Target, a thioesterase from Actinomycetes (possibly one domain of it): MAAGETLQVDDGGRLIAFTYDDMMRYHGPHSPAGVAVAFKVMQRAFGELCADAPPPRRSVAVRTAFRGPGARDGFEAVLRAVTGGRYVVDRSLVRGDRGRLLEDFVFEVTIGRRAATLLLRDGFVTEEFIDLARIEGRTPEQERRLDELKAALAQQVMAADARDLFDLE

Starting design, a 73-residue minibinder: MERLERYARDYLRADDYRELAAAFEADPGATEADFAERFLGYLRERGGKYADPEEYRRALRIARRLLREARRR

The two are predicted to dock like this:
């Protein structure tokens, strides 16, 4: 495994490495873009908050405005954060000033006493993606198109350097 | 059925959804209403793991609505 393609955590003194594919095997095939975003959030946040060593697995907590099931499952696969009560969807984190494409892609990551907020940059999520994602009761044709957009976004996100994907606060 | 499966998949974490789906597939006589009842059961038993109380209440309302729709067929 290449170092840039894995996430490592320290679980009680034992290192565990995860690939994007490991996270997808847990989640299933349906929301690859959300899984990709979670991968890159952790990759960036681990580098910013815990650069010298993999973080203790149970020390990592995530609060996010993003409701996507792929991201939730990605954080669960790597961190057991849903199981451990360390994953929270908090709509107060929405950054409306960043615009409708970006307002939900807000991830506050805490490792021990350190924290960073990661904000997805412009250039990845499209209006078509957001429009389709927000439709309740999509038609089969809309579902197929959204699936195509999810796959394309996942590829784009995974190809990008994590430093280029997010603004930090 | 597609709507209901999609809602359950989206609201339950992946391992809970797989457990539900496997139980449903193991029963060849199971109906859409049976699926909806199972989904409601999971929400009631495990919904606290989702940490967003507003989203949990919305999921319950959706599941109940879909159950009512399924029973009308």
């Amino acid at each position: 495994m290449a170092a840039g393609e894995t996430l490592q955590v320290d679980d009680g003194g034992r290192l565990i490495a995860f690939t994007y594919d490991d996270m997808m095997r847990y989640h299933g095939p349906h929301s690859p873009a959300g899984v990709a975003v979670a991968f890159k959030v952790m990759q960036r946040a681990f580098g910013e908050l815990c650069a010298d060593a993999p973080p203790p697995r149970r020390s990592v907590a995530v609060r996010t405005a993003f409701r996507g099931p792929g991201a939730r499952d990605g954080f669960e696969a790597v961190l057991r954060a849903v199981t451990g009560g360390r994953y929270v969807v908090d709509r107060s984190l929405v950054r409306g000033d960043r615009g409708r494409l970006l307002e939900d892609f807000v991830f506050e990551v805490t490792i021990g006493r350190r924290a960073a907020t990661l904000l997805l940059r412009d250039g990845f999520v499209t209006e078509e993606f957001i429009d389709l994602a927000r439709i309740e009761g999509r038609t089969p044709e809309q579902e197929r198109r959204l699936d195509e957009l999810k796959a394309a976004l996942a590829q784009q996100v995974m190809a990008a350097d994590a430093r280029d994907l997010f603004d930090l606060e | 059925m597609e709507r209901l499966e999609r809602y359950a998949r989206d609201y339950l974490r992946a391992d809970d959804y797989r457990e539900l789906a496997a139980a449903f597939e193991a029963d060849p006589g199971a109906t859409e209403a049976d699926f909806a009842e199972r989904f409601l059961g999971y929400l009631r038993e495990r919904g606290g793991k989702y940490a967003d109380p507003e989203e949990y209440r919305r999921a319950l309302r959706i599941a109940r609505r879909l159950l009512r729709e399924a029973r009308r067929r």

The site includes target Y26, R67, R72, D73, E76 and V82. Binder residues 10–18 meet the area around target Y26 and R72, while the binder's D52 and E55 pair with target R67. All structures and binding effects here are computed, not measured.

Each step modifies the parent, meaning the best design so far.

## Step 1: Y7K and Y11F

Q: Are Y7K and Y11F together predicted to be enhancing, neutral or detrimental for affinity?

A: Enhancing, and both carry forward. In helix 1, position 7 has no steady target contact before or after, and position 11 only grazes target R72, with or without its hydroxyl. The benefit may be indirect: binder R9 gains a backbone hydrogen bond to target R72 and binder R13 settles against target V82, although D52 loses its salt bridge. Neither replacement can be credited alone.

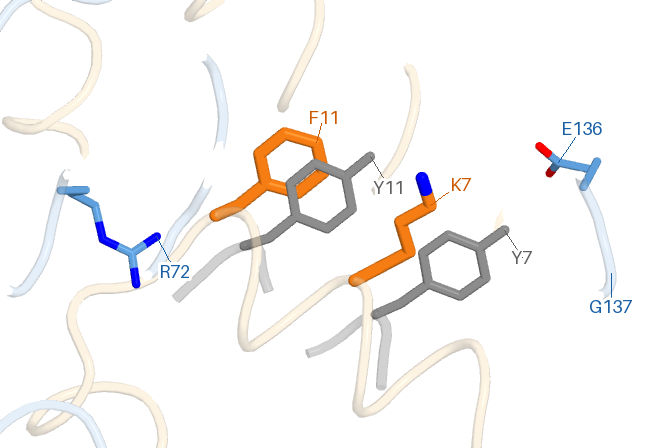
Y7K and Y11F with target R72, E136 and G137, showing old side chains in gray, new ones in orange and target residues in blue. The close-ups each come from a single predicted structure, whose polar contacts are dashed; the text goes by what most predictions agree on, which may be fewer bonds.

## Step 2: R13D

Q: Is R13D deleterious to predicted binding?

A: Yes, severely. The parent's loop residue R13 forms a salt bridge with target E76, hydrogen-bonds to T83 and touches V82, despite lying near positive R80. With aspartate, the binder cannot be placed reliably. A short acid probably loses the V82 contact and repels E76.

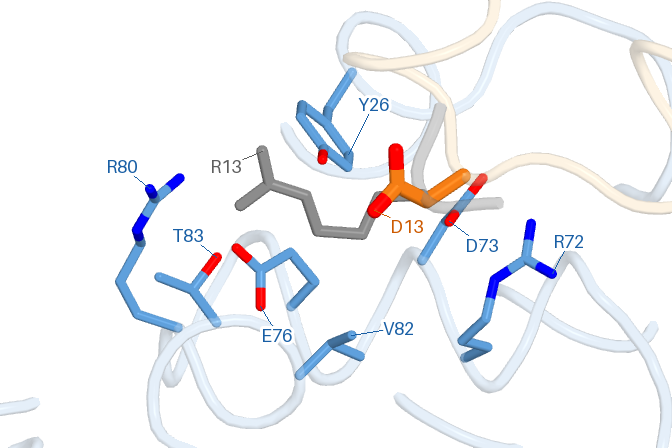
R13D with target R72, E76, R80, V82 and T83.

## Step 3: L12T

Q: Is the L12T variant expected to bind less well than the parent?

A: Yes, far less well. This loop position keeps its backbone hydrogen bond to target R72, but the pose shifts and binder K49 leaves target R72 and Y87. Leucine may support the loop's shape better than the smaller, β-branched threonine.

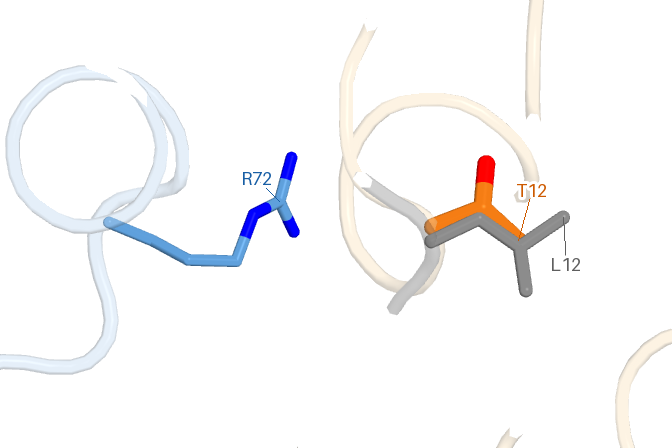
L12T with target R72.

## Step 4: L12Y and A14E

Q: Do L12Y and A14E make the binder less effective in the prediction?

A: Yes, much less. In the parent, L12 and A14 make backbone hydrogen bonds to target R72 and D73 respectively, and A14, in helix 2, nestles against target Y26 and H27. The variant has no dependable placement. Tyrosine may distort the loop, or glutamate may crowd the site and repel D73; this step cannot separate them.

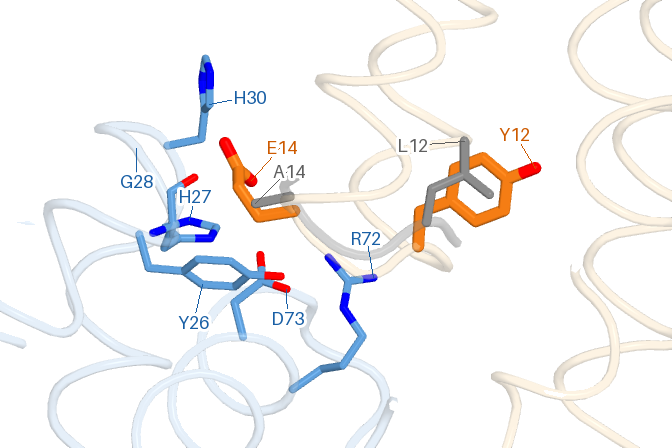
L12Y and A14E overlaid on the parent's pose, with target Y26, H27, R72 and D73.

## Step 5: A14D

Q: After A14D, does predicted binding go down?

A: Yes, steeply. This replacement alone leaves the binding mode uncertain. Alanine's methyl group fits against target Y26 and H27, whereas aspartate would bring extra bulk and a negative charge near target D73. The position seems to suit a small, uncharged residue.

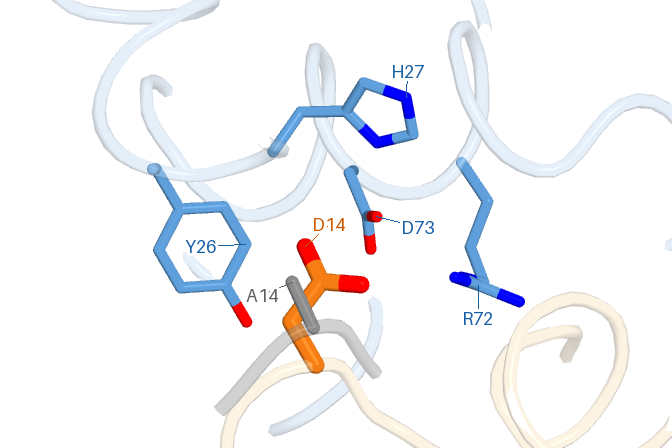
A14D overlaid on the parent's pose, with target Y26, H27 and D73.

## Step 6: F11Y and K49E

Q: How do F11Y and K49E classify for predicted affinity: enhancing, neutral or detrimental?

A: Strongly detrimental. Position 11 still just brushes target R72. In helix 3, K49 lies against target R72 and Y87, but E49 only skims V82. Binder R13 also loses target E76 and V82. Removing a like charge beside R72 might seem helpful, but the disrupted packing may matter more. K49E is the likelier cause, though it is not isolated.

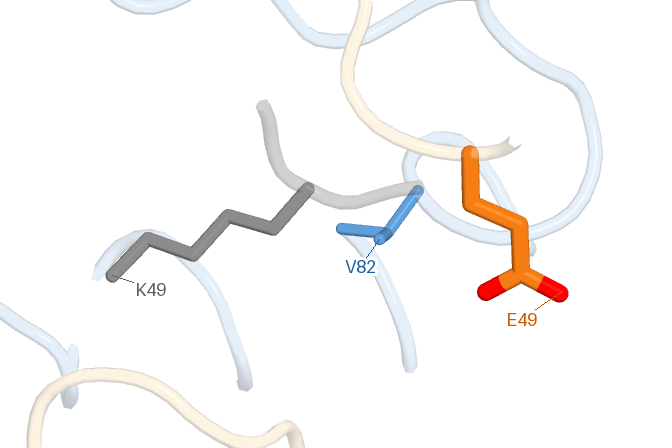
K49E with target V82, the parent overlaid on the new pose.

## Step 7: R13D and K49E

Q: Is combining R13D with K49E predicted to be deleterious?

A: Yes, highly. No trustworthy complex emerges to replace the parent's, where R13 pairs with target E76 and K49 touches target R72 and Y87. R13D already does this alone, so we learn only that K49E does not rescue it.

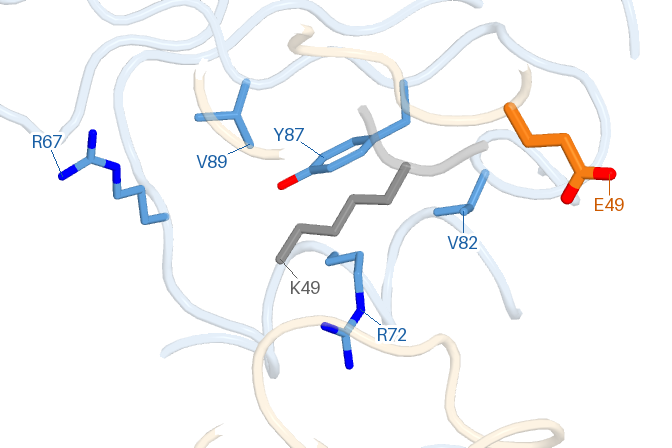
K49E overlaid on the parent's pose, with target R72, V82 and Y87.

## Step 8: R13L

Q: Would the R13L variant be expected to bind less well than the parent?

A: No, it is predicted to bind better and becomes the parent. Leucine gives up the salt bridge to target E76 and the hydrogen bond to T83, but escapes the like charge of R80 and rests against R72, E76 and V82. Binder Y50 now reaches target V82, while K49 loses its contacts. Even charged side chains have hydrocarbon stems, and these, with V82, appear to form a patch that suits leucine.

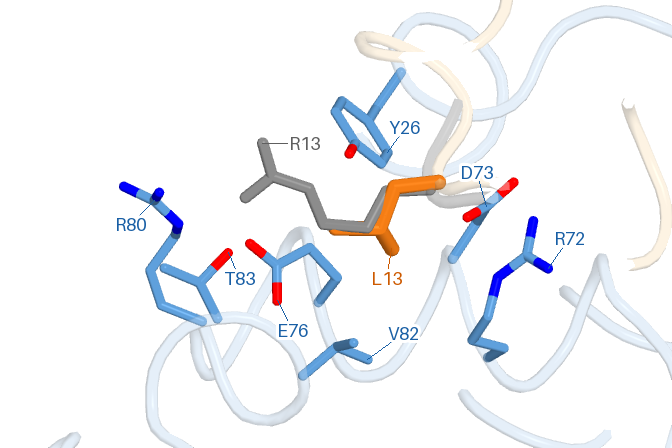
R13L with target R72, E76, R80, V82 and T83.

## Step 9: L13W

Q: Does L13W render the modelled binder less effective?

A: Yes, far less. Leucine's fit against target R72, E76 and V82 gives way to an unresolved pose. Tryptophan is hydrophobic too, but its large, rigid rings probably do not fit.

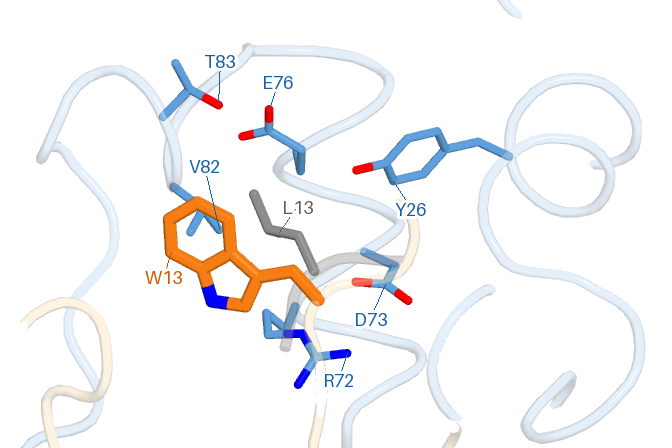
L13W with target R72, E76 and V82.

## Step 10: D15I and E55D

Q: With D15I and E55D, does computed binding fall?

A: Yes, sharply, and the binder's position becomes uncertain. In the parent, D15 in helix 2 hydrogen-bonds to target Y26, which isoleucine's side chain cannot do. E55 in helix 4 forms a salt bridge with target R67 and touches V89 and R91, which the shorter aspartate may struggle to reach. Either loss could be responsible.

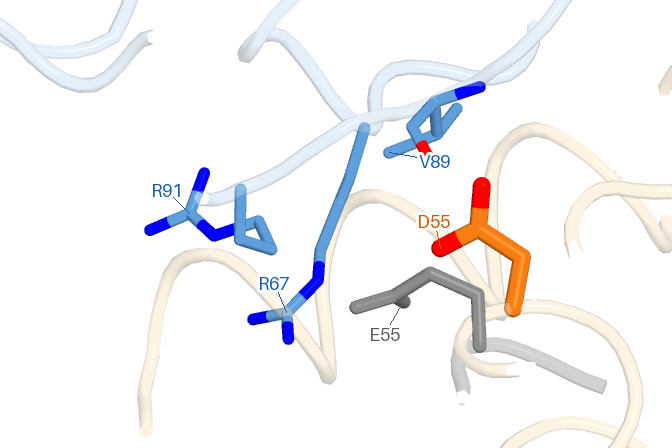
E55D overlaid on the parent's pose, with target R67, V89 and R91.

## Step 11: A23S and K49R

Q: Is the predicted effect of A23S with K49R enhancing, neutral or detrimental?

A: Enhancing, and both are kept. Position 23, in helix 2, stays clear of the target. K49 has no steady contact in this parent, while the longer R49 lightly touches target V82 and Y87. Binder D52 regains its salt bridge with target R67 and meets V89 and R91, though R9 loses its backbone bond to target R72. Better seating around D52 may explain the gain, which belongs to the pair.

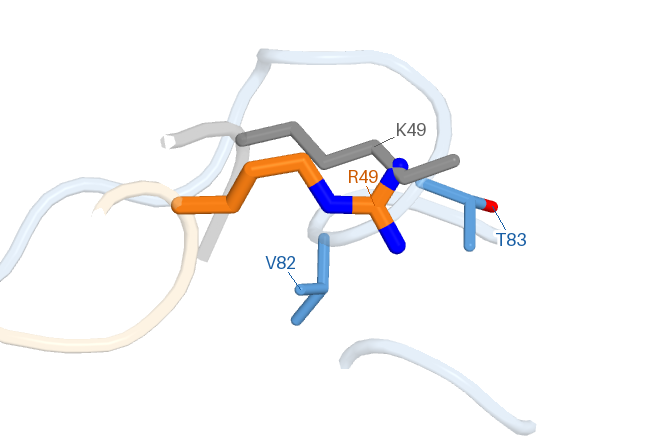
K49R with target V82 and T83.

## Step 12: L13M

Q: Is L13M deleterious to modelled binding?

A: Yes, deleterious. Methionine keeps leucine's contacts with target R72 and V82 but loses E76, and a salt bridge between binder K7 and target E136 disappears. The flexible, unbranched chain probably fills the patch less snugly.

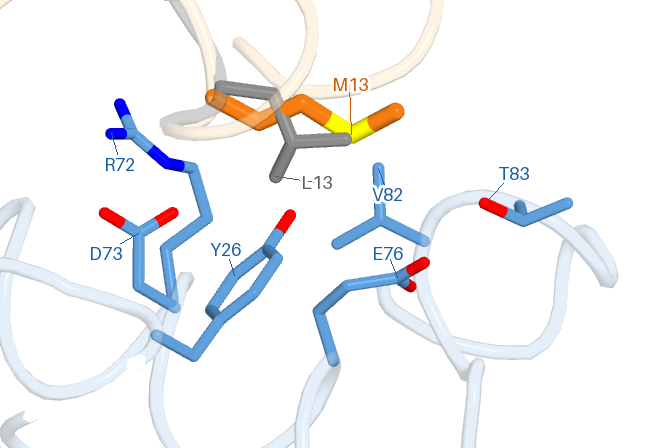
L13M with target R72, E76 and V82.

## Step 13: R9N

Q: Is the R9N variant predicted to bind less well than the parent?

A: Yes, much less well. R9, in helix 1, lies along target H30 and hydrogen-bonds to it. With asparagine, no convincing arrangement is found. The missing length, positive charge or both may be to blame.

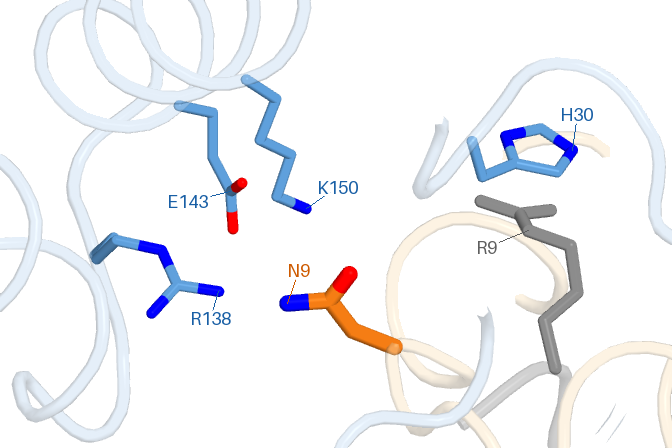
R9N overlaid on the parent's pose, with target H30 and E143.

## Step 14: R9K

Q: Does R9K make the binder less effective, as computed?

A: No, it is about equally effective, and the parent keeps R9. Lysine drops the hydrogen bond to target H30 but still leans on that residue and adds a backbone bond to target R72. Binder R6 gains a salt bridge to target D147, while K7 loses its own to target E136. A long, positive side chain seems to matter more here than the H30 hydrogen bond.

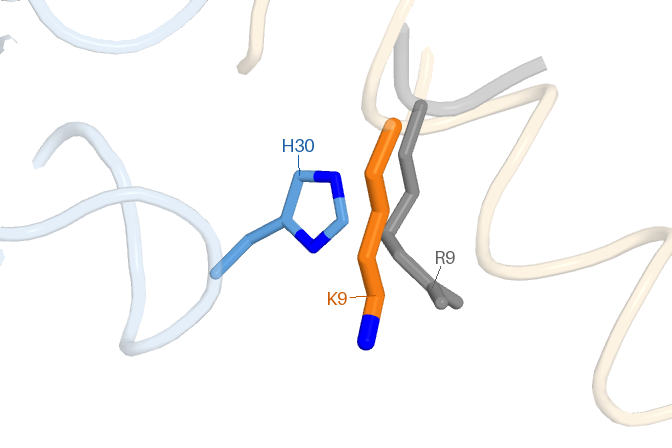
R9K with target H30.

## Step 15: A51L

Q: After A51L, does predicted binding go down?

A: No, it goes up, and L51 stays. Alanine in this loop has no steady target contact, whereas leucine just reaches target R72. Binder Y50 also comes to rest against target Y87, so leucine may help mainly by positioning its neighbor.

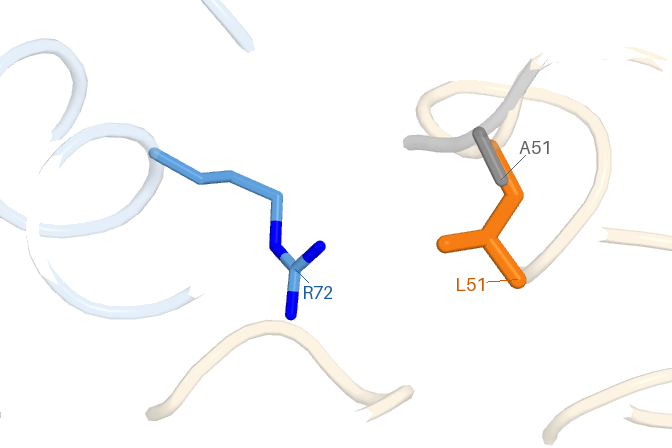
A51L with target R72.

## What this target wants

The best design carries Y7K, Y11F, R13L, A23S, K49R and A51L. It is predicted to bind far better than the start, with a confidently modelled interface.

Final design: MERLERKARDFLLADDYRELAASFEADPGATEADFAERFLGYLRERGGRYLDPEEYRRALRIARRLLREARRR

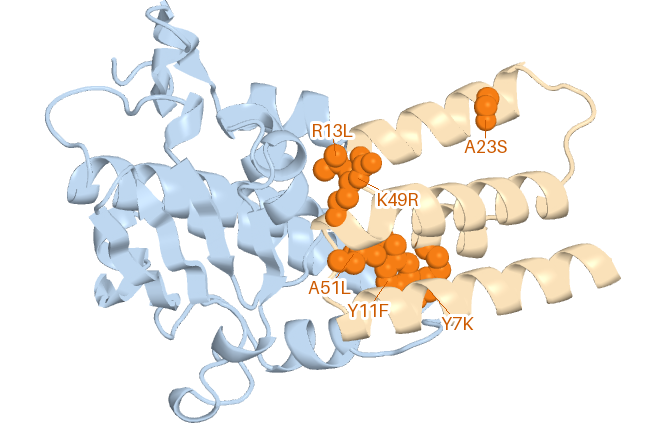
The final complex, with the target pale blue, the binder pale orange and side chains that differ from the start as orange spheres.

The predictions favor a binder whose backbone at D10, L12 and A14 hydrogen-bonds to target R72 and D73. They favor leucine at 12, a compact hydrophobic leucine at 13 against target R72, E76 and V82, and a small alanine at 14 beside target Y26. Binder D15 and R18 add hydrogen bonds to Y26.

Next to this, the aromatic binder Y50 covers target R72, V82 and Y87, with leucine favored at 51. The binder's acidic D52, E54 and E55 pair with target R67, and its R6 and R58 pair with target E143 and E136, although none of these is tested alone. Position 9 suits arginine or lysine.

The predictions argue against aspartate at 13 or 14, tryptophan or methionine at 13, threonine at 12 and asparagine at 9. L12Y, A14E, D15I, E55D and K49E also warrant caution, though they fare poorly only as parts of pairs.